# Minibinder mutations against an ArsR/SmtB family transcription factor

The target is a metalloregulator ArsR/SmtB family transcription factor from Saprospirales.

Target sequence: MAYTTDSLQFLERATETLRAAAHPIRLSIIGLLAEEGPRTVKHIHESLDIQQPVASHHLRIMKDKGIVDVERDGQNSRYGLRDKRFAGLLEIMRELI

Starting binder: SLELQKKQFEVFKKLFRRLYRIALRMLGSPKYRSPEDRRRIRRLIRKLPSQEREMNKDQAEWMKYMEEKERRKKKKKKKKR

This is the structural model for those sequences.
């Protein structure tokens, strides 16, 4: 039994990942991080003009689903896209629009 | 912009529907006959339409937010007079 290539397991993970990206705020965060690289929660919530707890909530969802990684920098946490393939998702969407 | 976001969410609708169709094919496949596999597949069949509905609600809330943000920008411009 293949642990990481099971077609059903892949579909389950793809469904979870798609849900995590298919939110207006989370898609905006992906776009911001794709353009600017890793950023703090403060920068993200100010750039998107949303409340900091809202940004933190969405970043936590994205981290749990493997879209972003966090690097601790002393007291600050910087969030970046875990994989450049998520920037590729944005390219695919631009082509389809 | 709101129009760009609308187009992006049409792509997401197509993706959710494609995954849904794949799940339906799996349910009909002799490859996935075990009760455990069939339960997992049926869960996806329920989940995917629910996720699309949730996305539509989130998009509506965001559009409200963006419209209010645009209204505040127009107020700022008028005050500059």
């Amino acid at each position: 039994m293949a642990y990481t290539t099971d077609s059903l397991q892949f579909l389950e993970r793809a469904t979870e990942t798609l849900r995590a990206a298919a939110h207006p705020i989370r898609l905006s965060i992906i776009g911001l991080l794709a353009e600017e690289g890793p950023r703090t929660v403060k920068h993200i919530h100010e750039s998107l003009d949303i409340q900091q707890p809202v940004a933190s909530h969405h970043l936590r969802i994205m981290k749990d689903k493997g879209i972003v990684d966090v690097e601790r920098d002393g007291q600050n946490s910087r969030y970046g896209l875990r994989d450049k393939r998520f920037a590729g998702l944005l390219e695919i969407m631009r082509e389809l629009i | 912009s709101l129009e760009l976001q609308k187009k992006q969410f049409e792509v997401f609708k197509k993706l959710f529907r494609r995954l849904y169709r794949i799940a339906l094919r799996m349910l009909g496949s002799p490859k996935y006959r075990s009760p455990e596999d069939r339960r997992r597949i049926r869960r996806l069949i329920r989940k995917l339409p629910s996720q699309e509905r949730e996305m539509n609600k989130d998009q509506a809330e965001w559009m409200k937010y963006m419209e209010e943000k645009e209204r505040r920008k127009k107020k700022k411009k008028k005050k500059k007079r």

All structures and binding outcomes here are computed predictions, with no affinity measurements behind them.

## Design 1: L15E/Q51R

L15E/Q51R is predicted to destabilize the complex relative to the starting binder, the first incumbent. In binder helix 1, L15 rests against target L18, which glutamate only grazes. In helix 2, replacing Q51 with arginine puts a positive charge beside target R19. Lost hydrophobic contact and charge repulsion could both contribute.

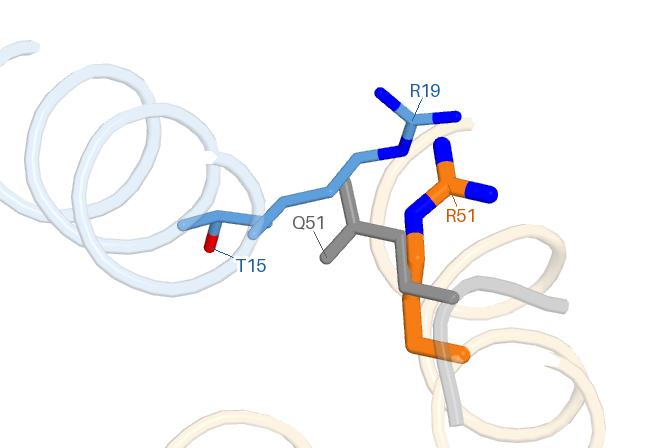
Q51R near target T15 and R19, with the old side chain gray, the new one orange and target residues blue. Each close-up shows one of several predicted models, with close polar atoms joined by dashes; only those that persist from model to model count as bonds in the text.

## Design 2: F12L/I22L/R40L/L48G

With F12L/I22L/R40L/L48G, predicted binding is essentially unchanged, and the incumbent stays. Binder F12 spans target L18, A21, A22, L27 and M93, whereas leucine reaches only A22 and M93. Binder positions 22 and 48 let go of target L11 and T15, and position 40 loses its salt bridge to target E12. New contacts, including binder F16 with target T15, may compensate.

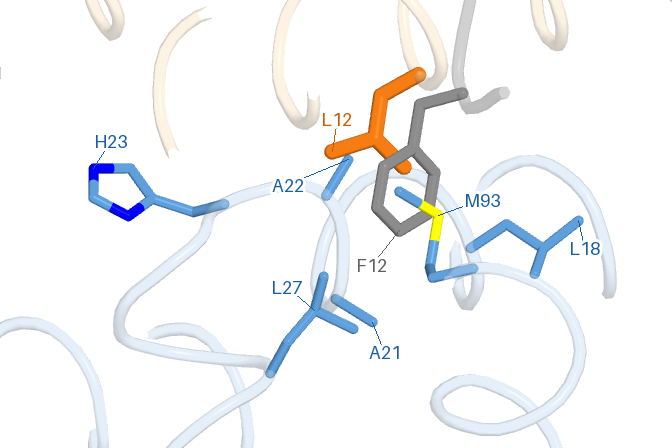
F12L with target L18, A21, A22, L27 and M93.

## Design 3: L19I/L48F/Q51A/E54Q

L19I/L48F/Q51A/E54Q comes out behind in the prediction. Binder I19 adds contact with target L18, but F48 only brushes target T15. Neither A51 nor Q54 holds on to target R19, so removing the E54 salt bridge and its neighboring contact is a plausible cost.

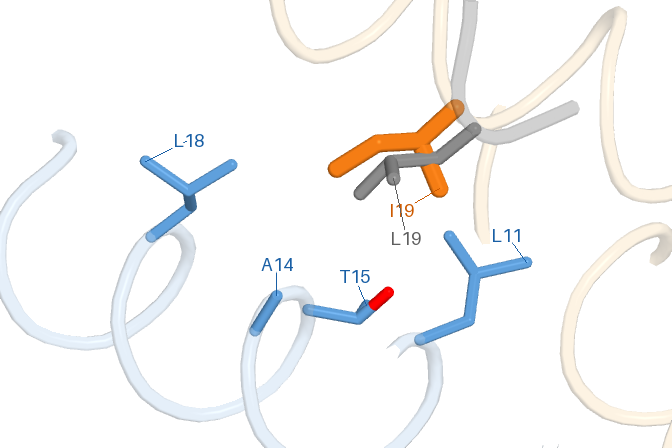
L19I with target L11, A14, T15 and L18.

## Design 4: R40F/Q51R

R40F/Q51R is predicted to destabilize the complex strongly. Binder F40 still meets target L8 and E12 but cannot form a salt bridge, and R51 again crowds target R19 with like charge. Design 2 tolerated losing that bridge, so repulsion or the bulky ring seems the likelier problem.

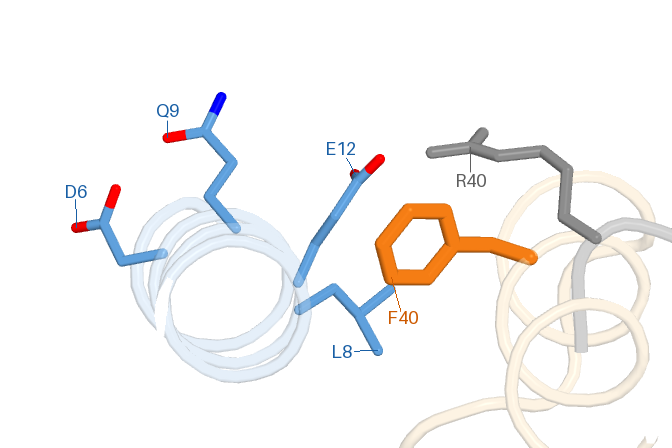
R40F with target D6, L8, Q9 and E12.

## Design 5: F9A/Q51Y

F9A/Q51Y comes out level with the incumbent in the prediction and is not kept. Trimming binder F9 removes contact with target H23 and P24. Y51 reaches further than glutamine, lying along target T15, E16 and R19 and hydrogen bonding to E16. The loss and gain may cancel.

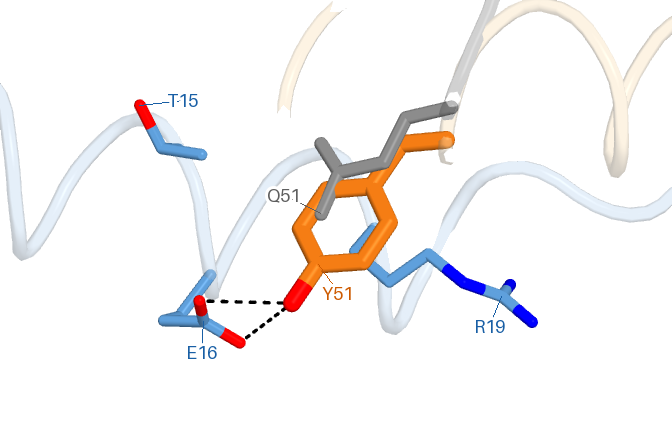
Q51Y with target T15, E16 and R19.

## Design 6: L48I/Q51Y

L48I/Q51Y improves predicted binding and becomes the incumbent. Binder Y51 makes the same contacts as in design 5, now with F9 intact. Tyrosine suits this partly polar surface, offering a ring to cover side-chain carbons and a hydroxyl for target E16. I48 touches target T15 less than leucine did, while binder L19 gains contact there. Tyrosine looks the likelier contributor, though it is not tested alone.

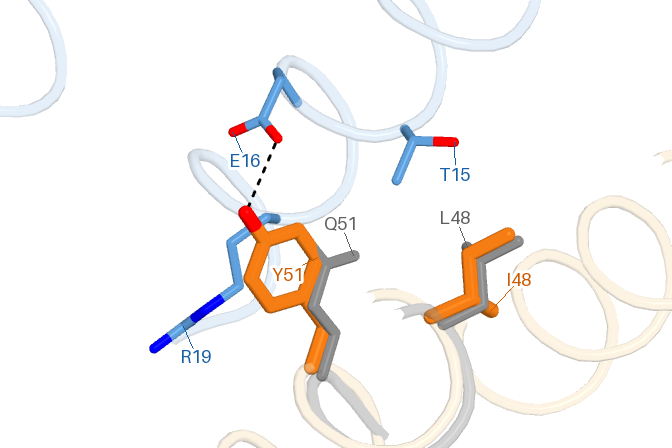
Q51Y and L48I with target T15, E16 and R19.

## Design 7: Q5L/L44F/Y51R/K69M

Q5L/L44F/Y51R/K69M falls far behind in the prediction. The binder cannot be placed reliably, so its new contacts are unknown. In the incumbent, Q5 hydrogen bonds to target S28 and the P24 backbone, L44 fits against target L11, E12 and T15, and K69 pairs with target D49. All are replaced along with the tyrosine, leaving no single mutation to blame.

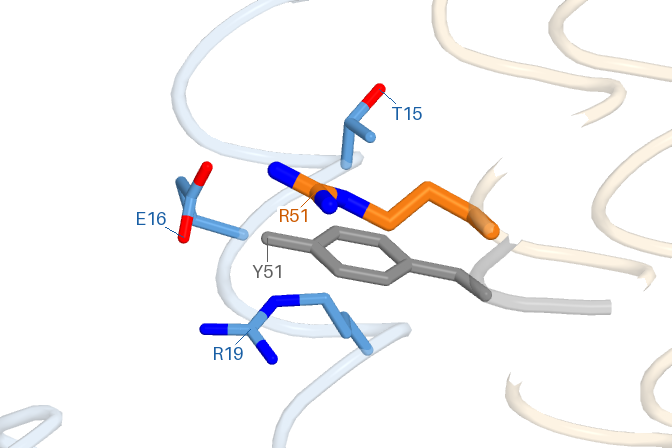
Y51R with target T15, E16 and R19.

## Design 8: K7R/F16V

Predicted binding is reduced by K7R/F16V. Binder position 7 keeps its contact with target I97. F16 bridges target L18 and A22, but the shorter valine reaches only L18, and binder Q5 loses its hydrogen bonds. This nonpolar patch probably needs the ring's reach.

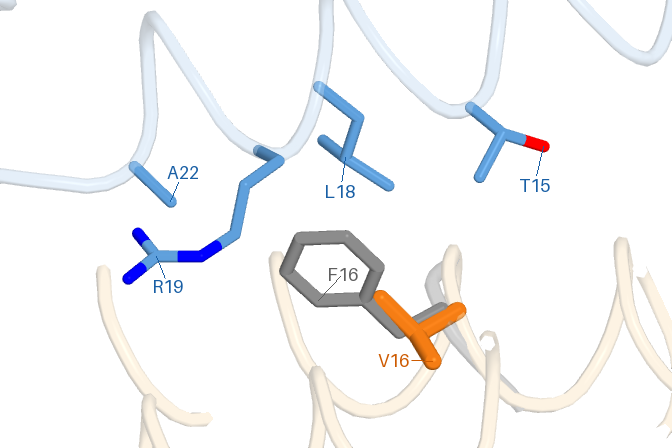
F16V with target T15, L18, R19 and A22.

## Design 9: F16E/Y32L/Y51I/K69L

F16E/Y32L/Y51I/K69L is predicted to destabilize the complex. Binder E16 loses target A22 and brings a charge against target L18. I51 retains nonpolar contact but cannot hydrogen bond to target E16, and L69 gives up the salt bridge to target D49. In the binder's loop, position 32 shifts from target L8 to Y3. Several losses may add up.

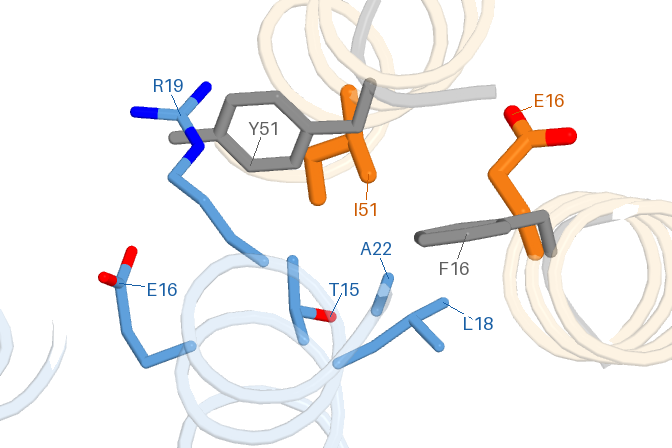
Y51I and F16E with target T15, E16, L18, R19 and A22.

## Design 10: I22M/R33S/M55T/Q59F

I22M/R33S/M55T/Q59F comes out ahead in the prediction and is the new incumbent. Binder T55 keeps methionine's contact with target A22 and adds a hydrogen bond to R19. Where Q59 only skimmed target P24, phenylalanine lies against both H23 and P24, ring-shaped partners that suit an aromatic face.

Binder M22 still meets target L11, and loop position 33 remains off the interface. Binder F16 and L19 gain target R19 and L18 respectively, while Q5 loses its hydrogen bonds. The contacts point to positions 55 and 59, without separating their contributions.

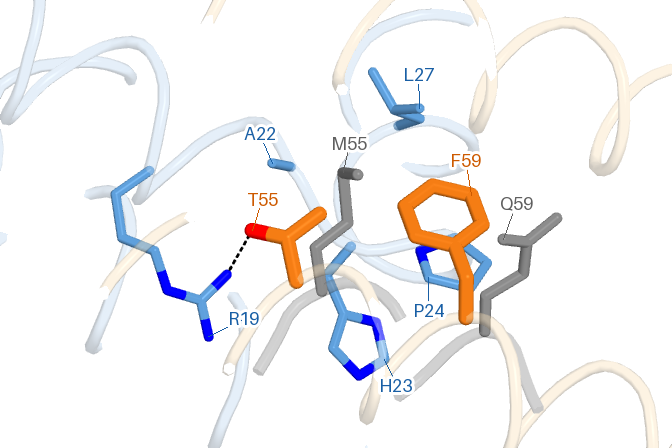
Q59F and M55T with target R19, A22, H23 and P24.

## Design 11: F12H/L44M/T55V/F59H

With F12H/L44M/T55V/F59H, predicted binding is sharply reduced. Binder H12 places a polar ring in a hydrophobic site and loses target L18 and A21. V55 resembles threonine in shape but lacks the hydroxyl for target R19, and H59 leaves target H23 and P24. M44 preserves leucine's contacts, making the other mutations likelier causes.

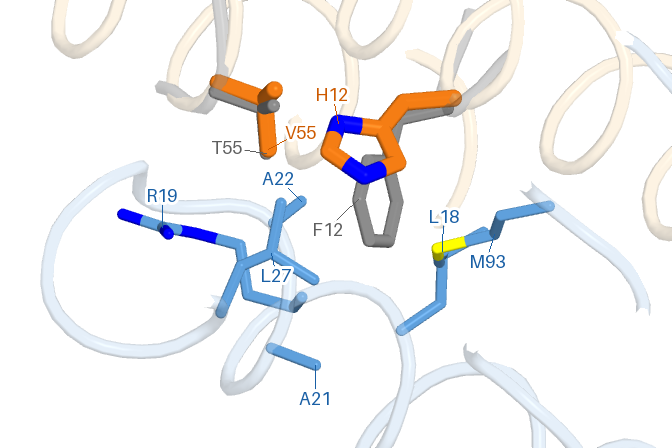
F12H and T55V with target L18, R19, A21, A22, L27 and M93.

## Design 12: R38Q/Y51L/T55S/W62F

R38Q/Y51L/T55S/W62F is predicted to destabilize the complex greatly. Binder L51 keeps target R19 but loses T15 and E16. S55 hydrogen bonds to the backbone of target A22 instead of to R19, and binder D58 loses its salt bridge to that arginine. F62 retains target P24 and I25, and position 38 stays off the interface. The polar network around target E16 and R19 appears to suffer most.

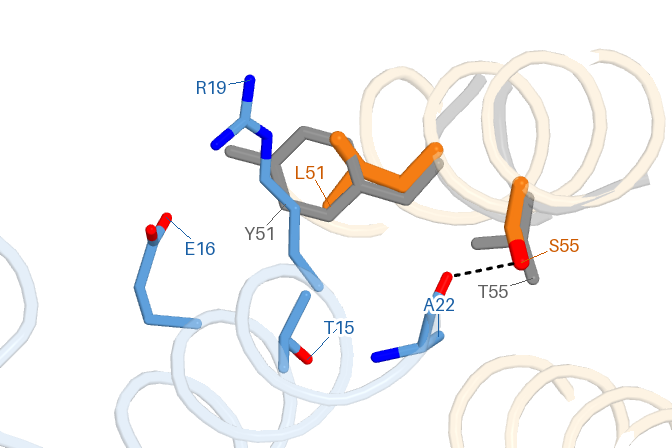
Y51L and T55S with target T15, E16, R19 and A22.

## Design 13: K14M/Y51L/T55S/D58E

K14M/Y51L/T55S/D58E lands well behind the incumbent in the prediction. Binder E58 adds a salt bridge to target R26, and M14 just reaches target L96. However, L51 again loses target T15 and E16, S55 makes only faint contact, and F59 slips off target H23. The large drop shared with design 12 implicates Y51L/T55S.

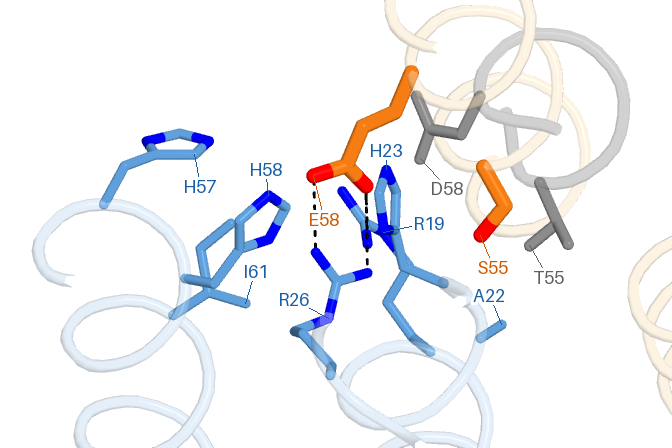
D58E and T55S with target R19, A22, H23 and R26.

## Design 14: D58E/W62F

Predicted binding is reduced with D58E/W62F. Binder E58 keeps the salt bridge to target R19 and the contact with H23, while F62 still covers target P24 and I25. The contacts do not explain the decline, although a longer acid or a smaller ring may fit less closely.

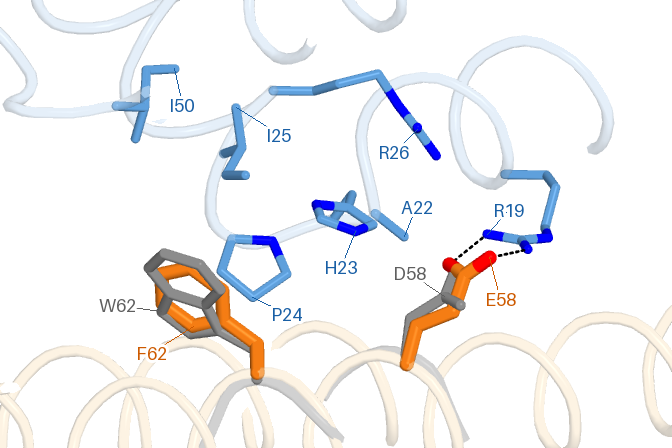
D58E and W62F with target R19, H23, P24 and I25.

## Design 15: V11M/T55M

V11M/T55M is predicted to destabilize the complex. Binder M11 stays on target M93 but trades L96 for I97. Restoring M55 removes the hydrogen bond to target R19, and binder F16 and D58 also lose that arginine. This supports a role for threonine in organizing the site, though V11M may share the cost.

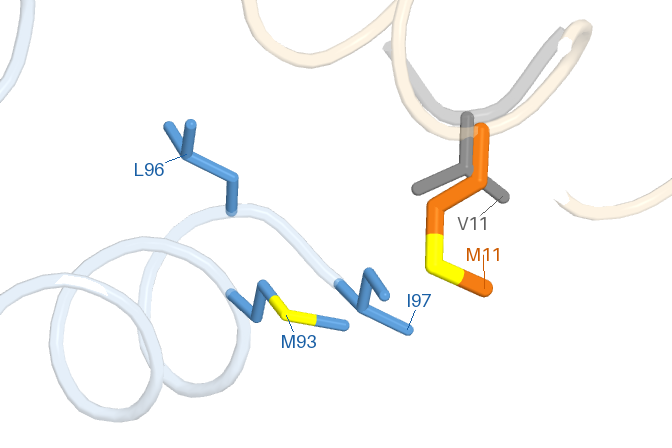
V11M with target M93, L96 and I97.

## Design 16: F12W/A23G/I48V/E54R

F12W/A23G/I48V/E54R comes out behind in the prediction. Binder W12 keeps phenylalanine's partners and also reaches target L89, but binder L15 loses target L18. R54 turns the salt bridge with target R19 into a like-charge encounter, which may outweigh any added burial. Binder positions 23 and 48 remain marginal contacts, though glycine could loosen helix 1.

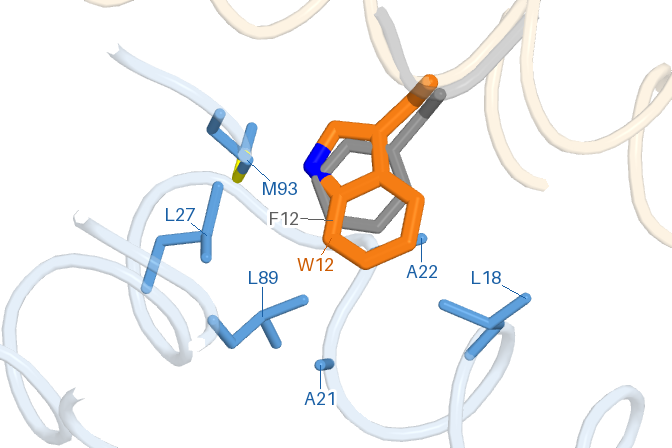
F12W with target L18, A21, A22, L27, L89 and M93.

## Design 17: E54K/D58E

E54K/D58E reduces predicted binding. Binder K54 cannot form a salt bridge with target R19 and scarcely contacts it, while E58 keeps aspartate's partners. Glutamine, arginine and lysine at position 54 all accompany declines, suggesting a preference for an acid, but D58E also recurs in designs that fall behind.

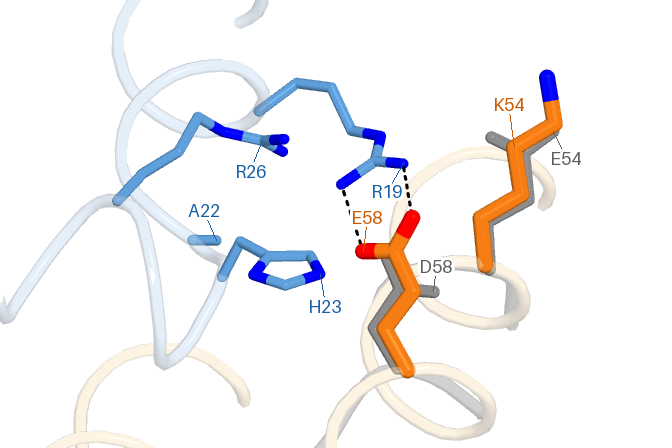
D58E and E54K with target R19, H23 and R26.

## Design 18: D37A/K47V/D58L/F59K

D37A/K47V/D58L/F59K is predicted to destabilize the complex severely. Binder V47 and L58 give up salt bridges to target E16 and R19, and T55 loses its hydrogen bond too. K59 abandons target H23 and P24, while A37 largely withdraws from target L8. Losses spread along helix 2 plausibly account for the size of the drop.

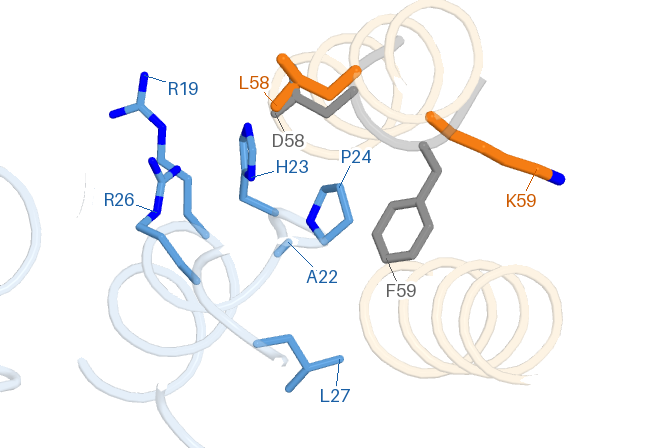
D58L and F59K with target R19, H23 and P24.

## Design 19: L4I/T55S/F59H/W62F

L4I/T55S/F59H/W62F trails the incumbent in the prediction. Binder H59 loses target H23 and only grazes P24, F62 keeps tryptophan's partners, and I4 drops a faint contact with target I97. S55 hydrogen bonds to both target R19 and the A22 backbone, so serine can serve the arginine here. Thinner aromatic coverage around target P24 may be the cost.

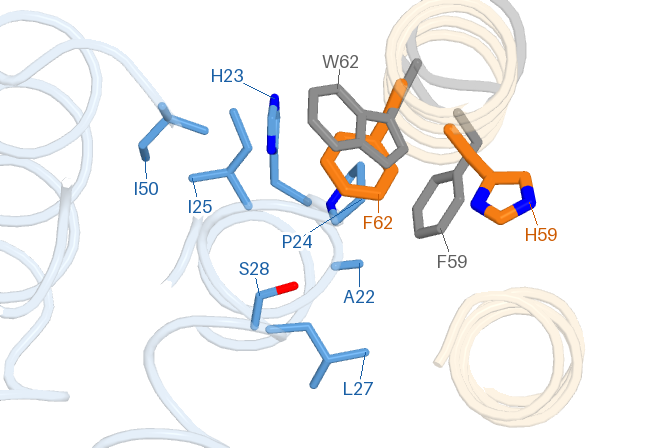
W62F and F59H with target H23, P24 and I25.

## Final design

Design 10 is the best overall, carrying I22M/R33S/L48I/Q51Y/M55T/Q59F. It comes out ahead of the starting binder in the prediction, with a confidently modelled interface.

Final binder: SLELQKKQFEVFKKLFRRLYRMALRMLGSPKYSSPEDRRRIRRLIRKIPSYERETNKDFAEWMKYMEEKERRKKKKKKKKR

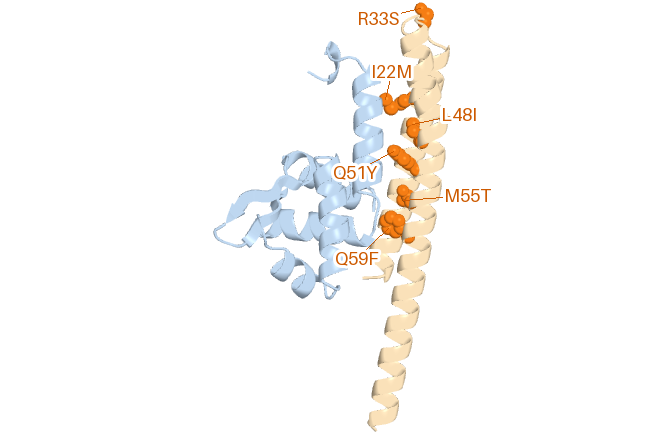
The final complex, with the target pale blue, the binder pale orange and side chains that differ from the start as orange spheres.

## What the target wants from a binder

The predictions favor a hydrophobic face on binder helix 1. V11, F12, L15 and F16 cover the patch formed by target L18, A21, A22, L27, M93 and L96. Binder L19, M22 and M26, with I41 and L44 from helix 2, extend coverage toward target L8 and L11. Leucine at binder position 12 is tolerated in one combination, whereas designs with polar residues at 12, 15 or 16, or valine at 16, fall behind.

On helix 2, the predictions favor surrounding target R19 with tyrosine at 51, acids at 54 and 58, and threonine at 55. Binder Y51 and K47 also engage target E16. Further along, they favor F59 and W62 over target H23, P24 and I25.

The changes to avoid, on these predictions, are positive charge at binder positions 51 and 54, aliphatic replacements for Y51, and smaller or more polar rings at 59 and 62. Every design changes several residues, so these preferences are inferred from combinations.